# Side-chain swaps in a minibinder against CutA1

The target was the bacterial divalent ion tolerance protein CutA1.

Target sequence: MVVLTTTDSEDVAAELASGLVAAGLAACVQIGGPVRSLYRWEGEVKDEREWQLWIKTTYERLPEVNRHIEREHPYEVPEVLALPVLAGSEAYLDWVSEQTAR

Starting binder: GELTREERQELVEIHLRRAYAFIRAQSRRFLAATGGNEELAYRFRKASYRAARKVAHRINDISVREAFRETVGRVAGLFRRFLRLA

Co-folded model of the target and the binder:
């Protein structure tokens, strides 16, 4: 699984990433950005600078990943999208499973 | 003069970094003051983050120093309000 979330603070992105890896909820988190985000929120079009988190994890850990982001993310309604991995190298996918195993 | 988009975004980033760090510290204080009431601390933290973002929208009209002062005031008010719910 790849989970995507985005925040308006690079420091928060780093803390989220660190927490997920330290808790064994993600094998790897890559922080991308800054990106330019245009979106409508509370009746206004926003034009903001944000940072993306690319979270490598498993379906089995997804509820815990979602809960961690929900509690630590600064947004009330954070972007959290879970994307299945259609294919990948066997060794890499095994590593992700090993790093996120209970 | 008027701020460019890039200049405004840099000031917003400075404000949010400082405000969010302050809010995380206040959330830890709140959790301690309520004997570990995690659900109430969560609600306080979310409300405080929203307050900081609302102030950030005014950066073009107010300075980063004014934004931080206003954010601190709003967070202090939320701290007291949420303590009454504990």
């Amino acid at each position: 699984m790849v989970v995507l979330t985005t925040t308006d603070s690079e420091d928060v992105a780093a803390e989220l990433a660190s927490g997920l890896v330290a808790a064994g909820l993600a094998a790897c988190v890559q922080i991308g950005g800054p990106v330019r985000s245009l979106y409508r929120w509370e009746g206004e079009v926003k034009d903001e600078r944000e940072w993306q988190l690319w979270i490598k994890t498993t379906y089995e850990r997804l509820p815990e990943v979602n809960r961690h982001i929900e509690r630590e993310h600064p947004y009330e309604v954070p972007e959290v999208l879970a994307l299945p991995v259609l294919a990948g190298s066997e060794a890499y996918l095994d590593w992700v499973s090993e790093q996120t195993a209970r | 003069g008027e701020l460019t988009r890039e200049e405004r975004q840099e000031l917003v980033e400075i404000h949010l970094r400082r405000a969010y760090a302050f809010i995380r510290a206040q959330s830890r204080r709140f959790l301690a003051a309520t004997g570990g009431n995690e659900e109430l601390a969560y609600r306080f933290r979310k409300a405080s983050y929203r307050a900081a973002r609302k102030v950030a929208h005014r950066i073009n009209d107010i300075s980063v120093r004014e934004a931080f002062r206003e954010t601190v005031g709003r967070v202090a008010g939320l701290f007291r309000r949420f303590l009454r719910l504990a």

All structures and outcomes here were computed, and none was measured in an experiment.

## The two binder helices and the target's Glu70–Glu76 stretch

Round 1 combined R17Y in helix 1 with R45Y in helix 2, and came out ahead in the prediction. Binder Tyr17 kept the arginine's contact with target Asp11 and added a hydrogen bond to target Glu15. Binder Arg45 had bonded to the backbone of target Arg71, bringing like charges together, whereas Tyr45 bonded to the backbone of target Glu72 and rested against Pro74.

Elsewhere, binder Arg24 gained a salt bridge to target Glu72, and the hydrogen bond to target Asp8 passed from binder Tyr20 to Tyr49. Relief of charge repulsion may have helped, but neither swap was tested alone. Both entered the incumbent, the best design so far.

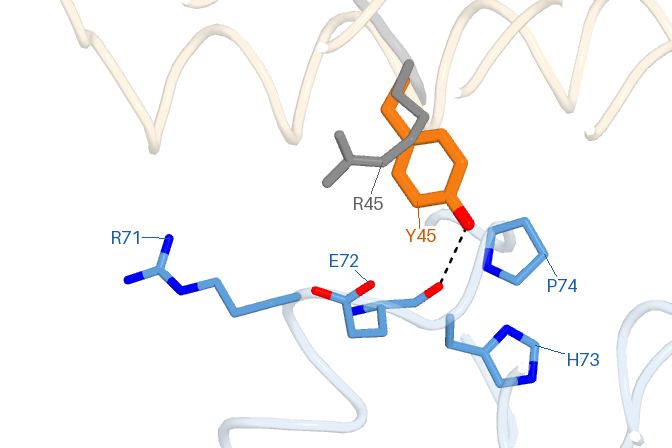
R45Y beside target Arg71 through Pro74, with the old side chain gray, the new one orange and target residues blue. Each close-up shows one of several predicted models, with close polar atoms joined by dashes; the discussion ignores those that don't recur across predictions.

Round 2 tried E13D in helix 1, a large predicted loss. Binder Glu13 had leaned on target Trp51, and with aspartate the binder could not be placed reliably. The shorter side chain may have lost that packing while keeping a negative charge near an acidic surface. Glu13 stayed.

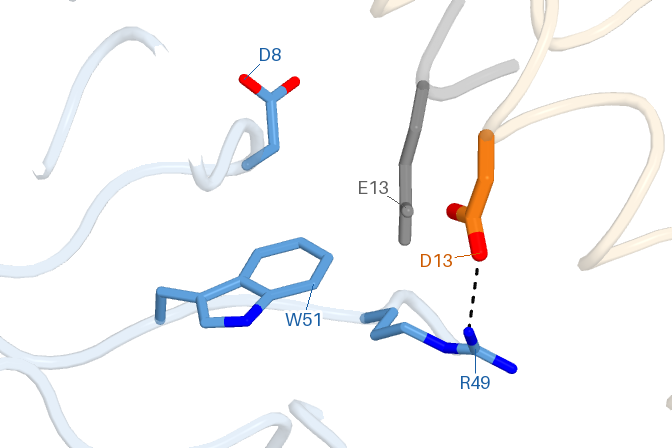
E13D with target Asp8, Arg49 and Trp51.

In round 3, Y42V/Y45L in helix 2 made the modelled interaction much weaker and was dropped. Binder Tyr42 had lain against target Arg71, while Tyr45 engaged target Glu72 and Pro74. No dependable bound arrangement emerged. Leucine cannot supply tyrosine's side-chain hydrogen bond, but this round could not apportion the blame.

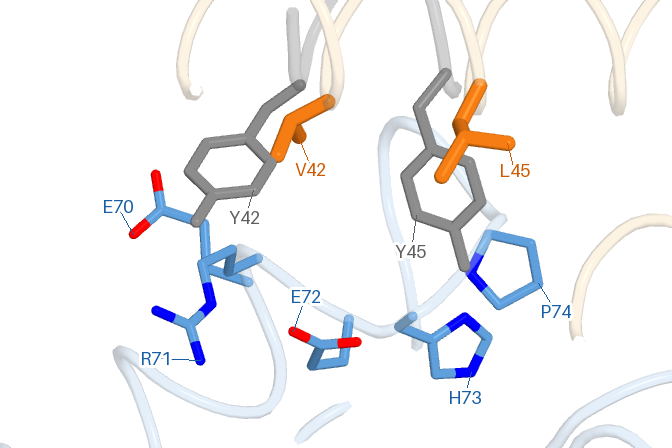
Y42V/Y45L along target Glu70 through Pro74.

Round 4, K46F in helix 2, fell far behind in the prediction. Binder Lys46 had donated hydrogen bonds to the backbone of target Glu70, His73 and Tyr75 while touching Tyr75 and Glu76. The variant's placement was uncertain, but a phenyl ring has no donors for backbone carbonyls, which probably mattered. The incumbent stood.

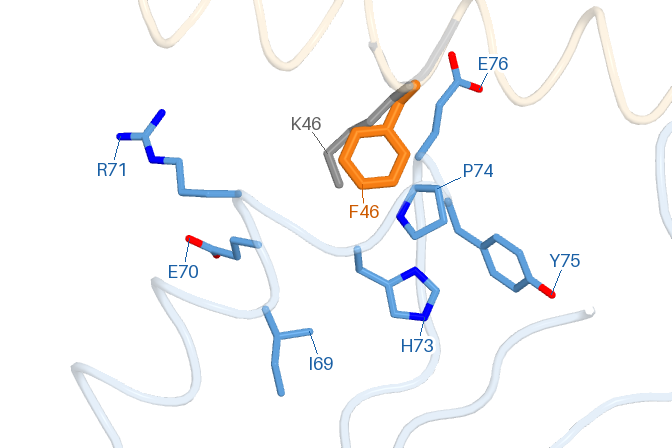
K46F laid onto the earlier design's pose, near target Glu70, His73, Tyr75 and Glu76.

With R24N/K46V in round 5, predicted affinity decreased sharply, and neither swap was kept. The pair removed both the helix 1 charge that paired with target Glu72 and the lysine that held the target backbone. Either could have contributed, and there was no trustworthy complex to inspect.

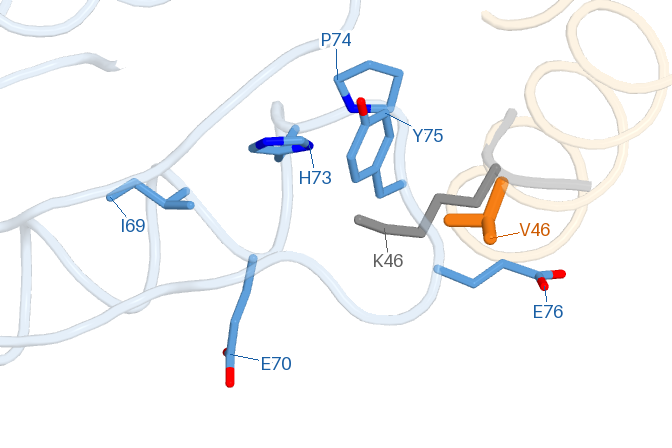
K46V superposed on the earlier design's pose, with target Glu70, His73, Tyr75 and Glu76.

## Helix 2 across target Asp8, Tyr75 and Glu76

Round 6 introduced Y49T, which was predicted to bind far more weakly. Binder Tyr49 had spanned two target loops, hydrogen bonding to Asp8 and packing against Asp8, Pro74 and Tyr75. Threonine also carries a hydroxyl, but probably lacks the reach to do that job. The variant found no convincing placement and was discarded.

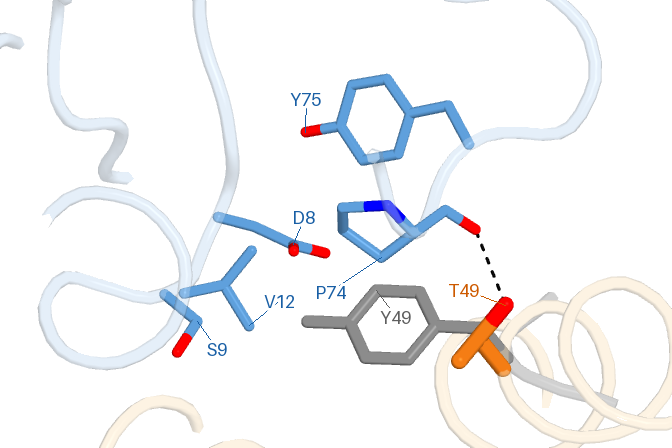
Y49T among target Asp8, Pro74 and Tyr75.

K46R, in round 7, produced a large predicted loss and left the incumbent in place. Arginine preserved the positive charge, yet the model could not settle on a bound position. Its broad, flat guanidinium may not fit the target carbonyls that surrounded lysine's compact ammonium group.

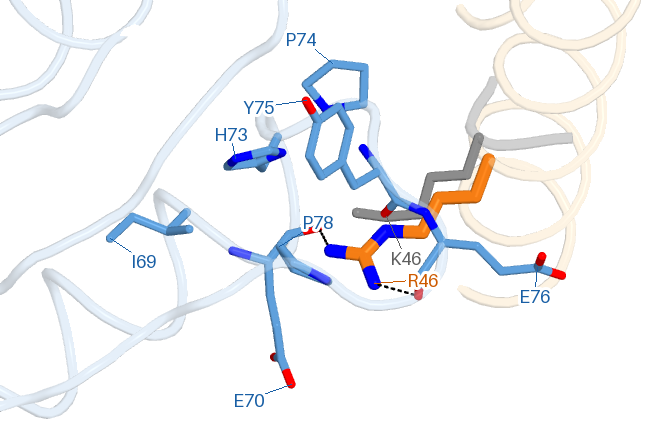
K46R next to target Glu70, His73, Tyr75 and Glu76.

Round 8 tested R50K, and predicted affinity was essentially unchanged. Binder Lys50 made the same salt bridges to target Glu42 and Glu76 as arginine had, suggesting that charge mattered more than shape here. The incumbent retained Arg50.

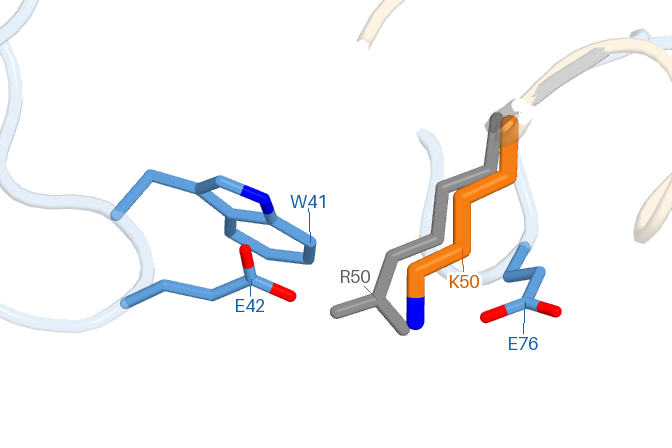
R50K with target Trp41, Glu42 and Glu76.

In round 9, R53A came out behind in the prediction. Binder Arg53 had formed salt bridges with target Asp8 and Glu48 and touched Tyr75, while alanine made no lasting contact. Extra packing by binder Tyr17 against target Val12 and Glu15 apparently did not compensate, so Arg53 stayed.

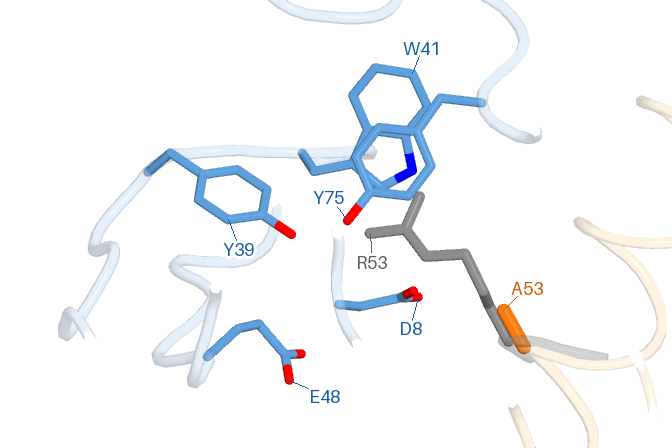
R53A near target Asp8, Glu48 and Tyr75.

## The target's Asp8–Glu10 segment and the surface around Arg71

Round 10 made the swap E13Q, and the modelled interaction got stronger. Binder Gln13 still lay against target Trp51 and now hydrogen bonded to the backbone of target Asp8 and Glu10. Glutamine keeps glutamate's length, drops the charge and adds a donor, which would explain why it helped where aspartate had hurt. It joined the incumbent, although binder Arg5 now sat near the like charge of target Arg49.

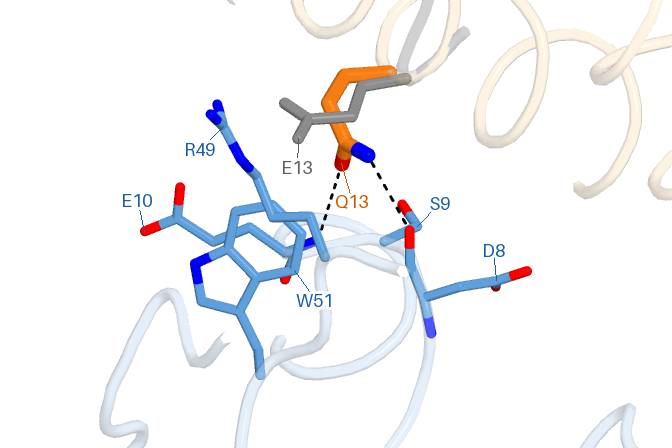
E13Q beside target Asp8, Glu10 and Trp51.

Round 11 tried K46H, and predicted affinity decreased greatly. Binder His46 touched target Pro74, Tyr75 and Glu76 and kept the bond to the His73 backbone, but lost those to Glu70 and Tyr75. Packing seemed a poor substitute for lysine's hydrogen bond network, and the swap was rejected.

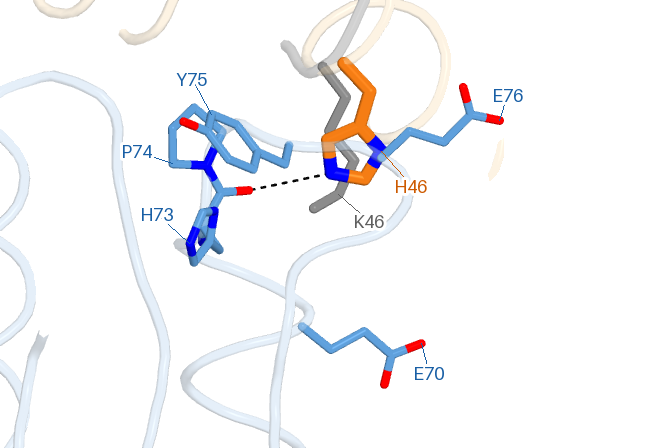
K46H with target Glu70 and His73 through Glu76.

Y42V alone, in round 12, gave a predicted gain and was carried forward. Binder Val42 stayed against target Arg71 without tyrosine's hydrogen bond to it, and binder Arg5 lost a salt bridge to target Asp47. These contacts do not explain the gain. The result does point toward Y45L as the likelier problem in round 3, although the background now included Gln13.

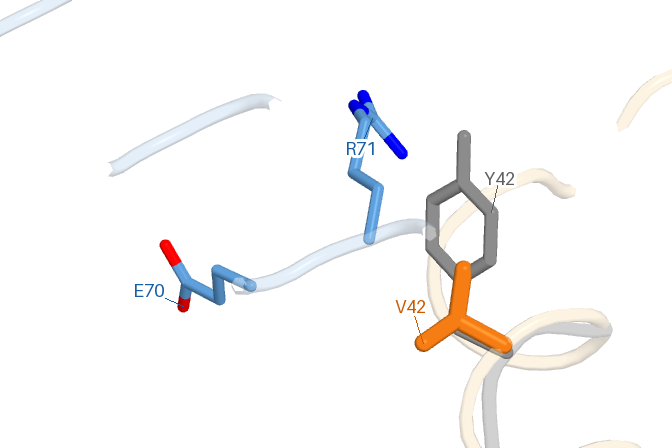
Y42V next to target Glu70 and Arg71.

Round 13 brought Y49F, which landed far behind in the prediction and was not kept. Binder Phe49 held on to target Pro74 but lost the Asp8 hydrogen bond and the packing with Asp8 and Tyr75. In helix 1, binder Gln13 and Tyr17 also lost their hydrogen bonds to the target, while Arg5 and Gln9 picked up contacts with target Asp47. The tyrosine hydroxyl may therefore help position both helices.

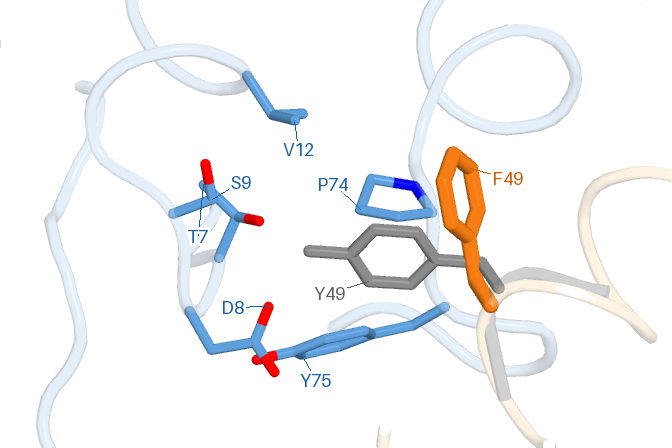
Y49F among target Asp8, Ser9, Pro74 and Tyr75.

The prediction for round 14, L16T in helix 1, was about level with the incumbent, which kept Leu16. Leucine had touched target Asp8 and Ser9, whereas threonine reached only Ser9, and binder Gln13 lost its bond to the backbone of target Glu10. That much trimming appeared tolerable.

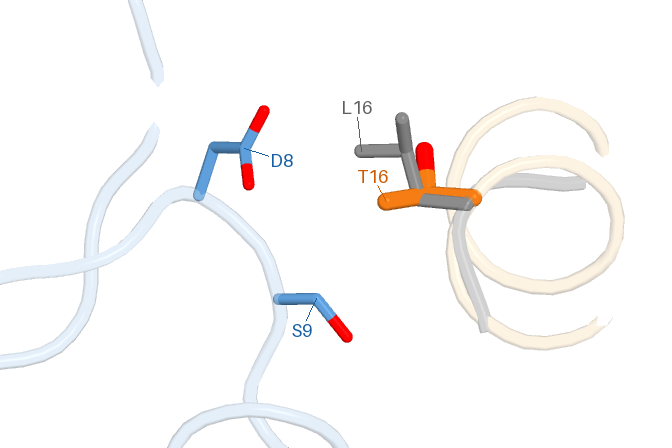
L16T beside target Asp8 and Ser9.

## Target Arg49 and the Asp8 loop

Round 15 paired E6D with Y49F, and the modelled interaction became much weaker. Binder Glu6 in helix 1 had formed a salt bridge with target Arg49, which Asp6 only grazed, though binder Glu10 took up a bridge to it. Binder Phe49 again contacted only target Pro74. Binder Tyr20 gained a hydrogen bond to target Asp8, but this did not rescue the design, and the incumbent stood. Since Y49F alone had caused a large predicted loss, the effect of E6D remained unclear.

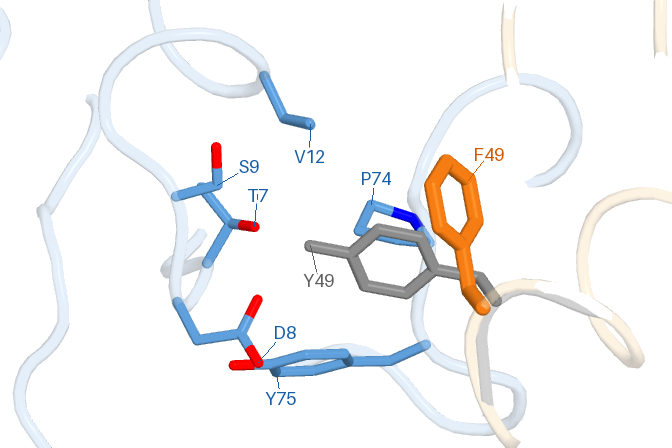
Y49F, from the E6D/Y49F pair, with target Asp8, Pro74 and Tyr75.

In round 16, Q9N/N60G was predicted to bind more tightly and became the incumbent. Binder Asn9 in helix 1 rested against target Arg49, as glutamine had. Binder position 60, in a loop, had no persistent target contact before or after. The contacts offer no explanation, and neither swap can be credited alone.

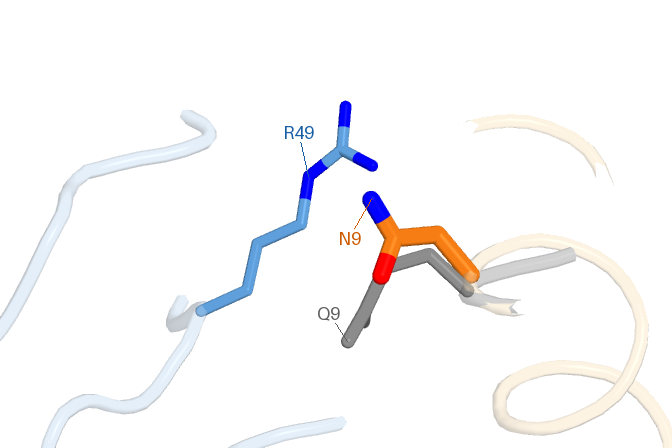
Q9N next to target Arg49.

## The whole interface

The best design overall came from round 16 and carried Q9N/E13Q/R17Y/Y42V/R45Y/N60G. It finished far ahead of the start in the prediction, with a confidently modelled interface.

Final binder: GELTREERNELVQIHLYRAYAFIRAQSRRFLAATGGNEELAVRFYKASYRAARKVAHRIGDISVREAFRETVGRVAGLFRRFLRLA

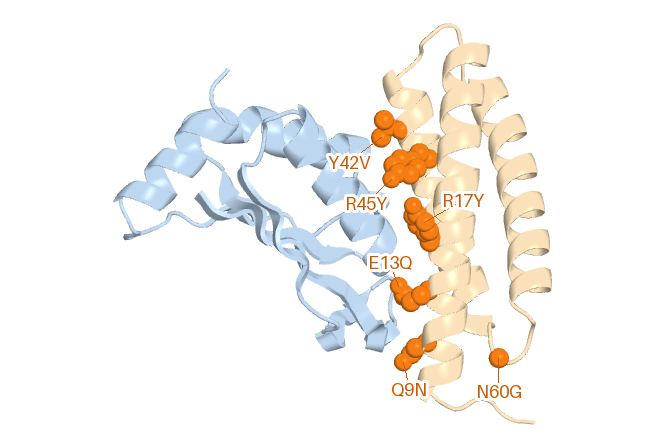
The whole final complex, with the target pale blue, the binder pale orange and side chains that differ from the start as orange spheres.

The predictions favored, above all, Lys46 and Tyr49 on binder helix 2. Lysine bonded to the target backbone at Glu70, His73 and Tyr75, and tyrosine linked target Asp8 to the Pro74–Tyr75 loop. Around them, the favored binder had Arg53 toward target Asp8, either arginine or lysine at position 50 toward target Glu42 and Glu76, and a small hydrophobic Val42 against target Arg71.

On helix 1, the predictions preferred neutral, hydrogen-donating Gln13 to either acid. Binder Tyr17 and Tyr45, facing target Glu15 and Glu72 respectively, were favored as a pair, and binder position 16 accepted leucine or threonine.

The binder changes to avoid were replacing Lys46, even with arginine, taking the hydroxyl or the ring from Tyr49, cutting Arg53 back to alanine, placing aspartate at position 13 and, less certainly, placing leucine at position 45.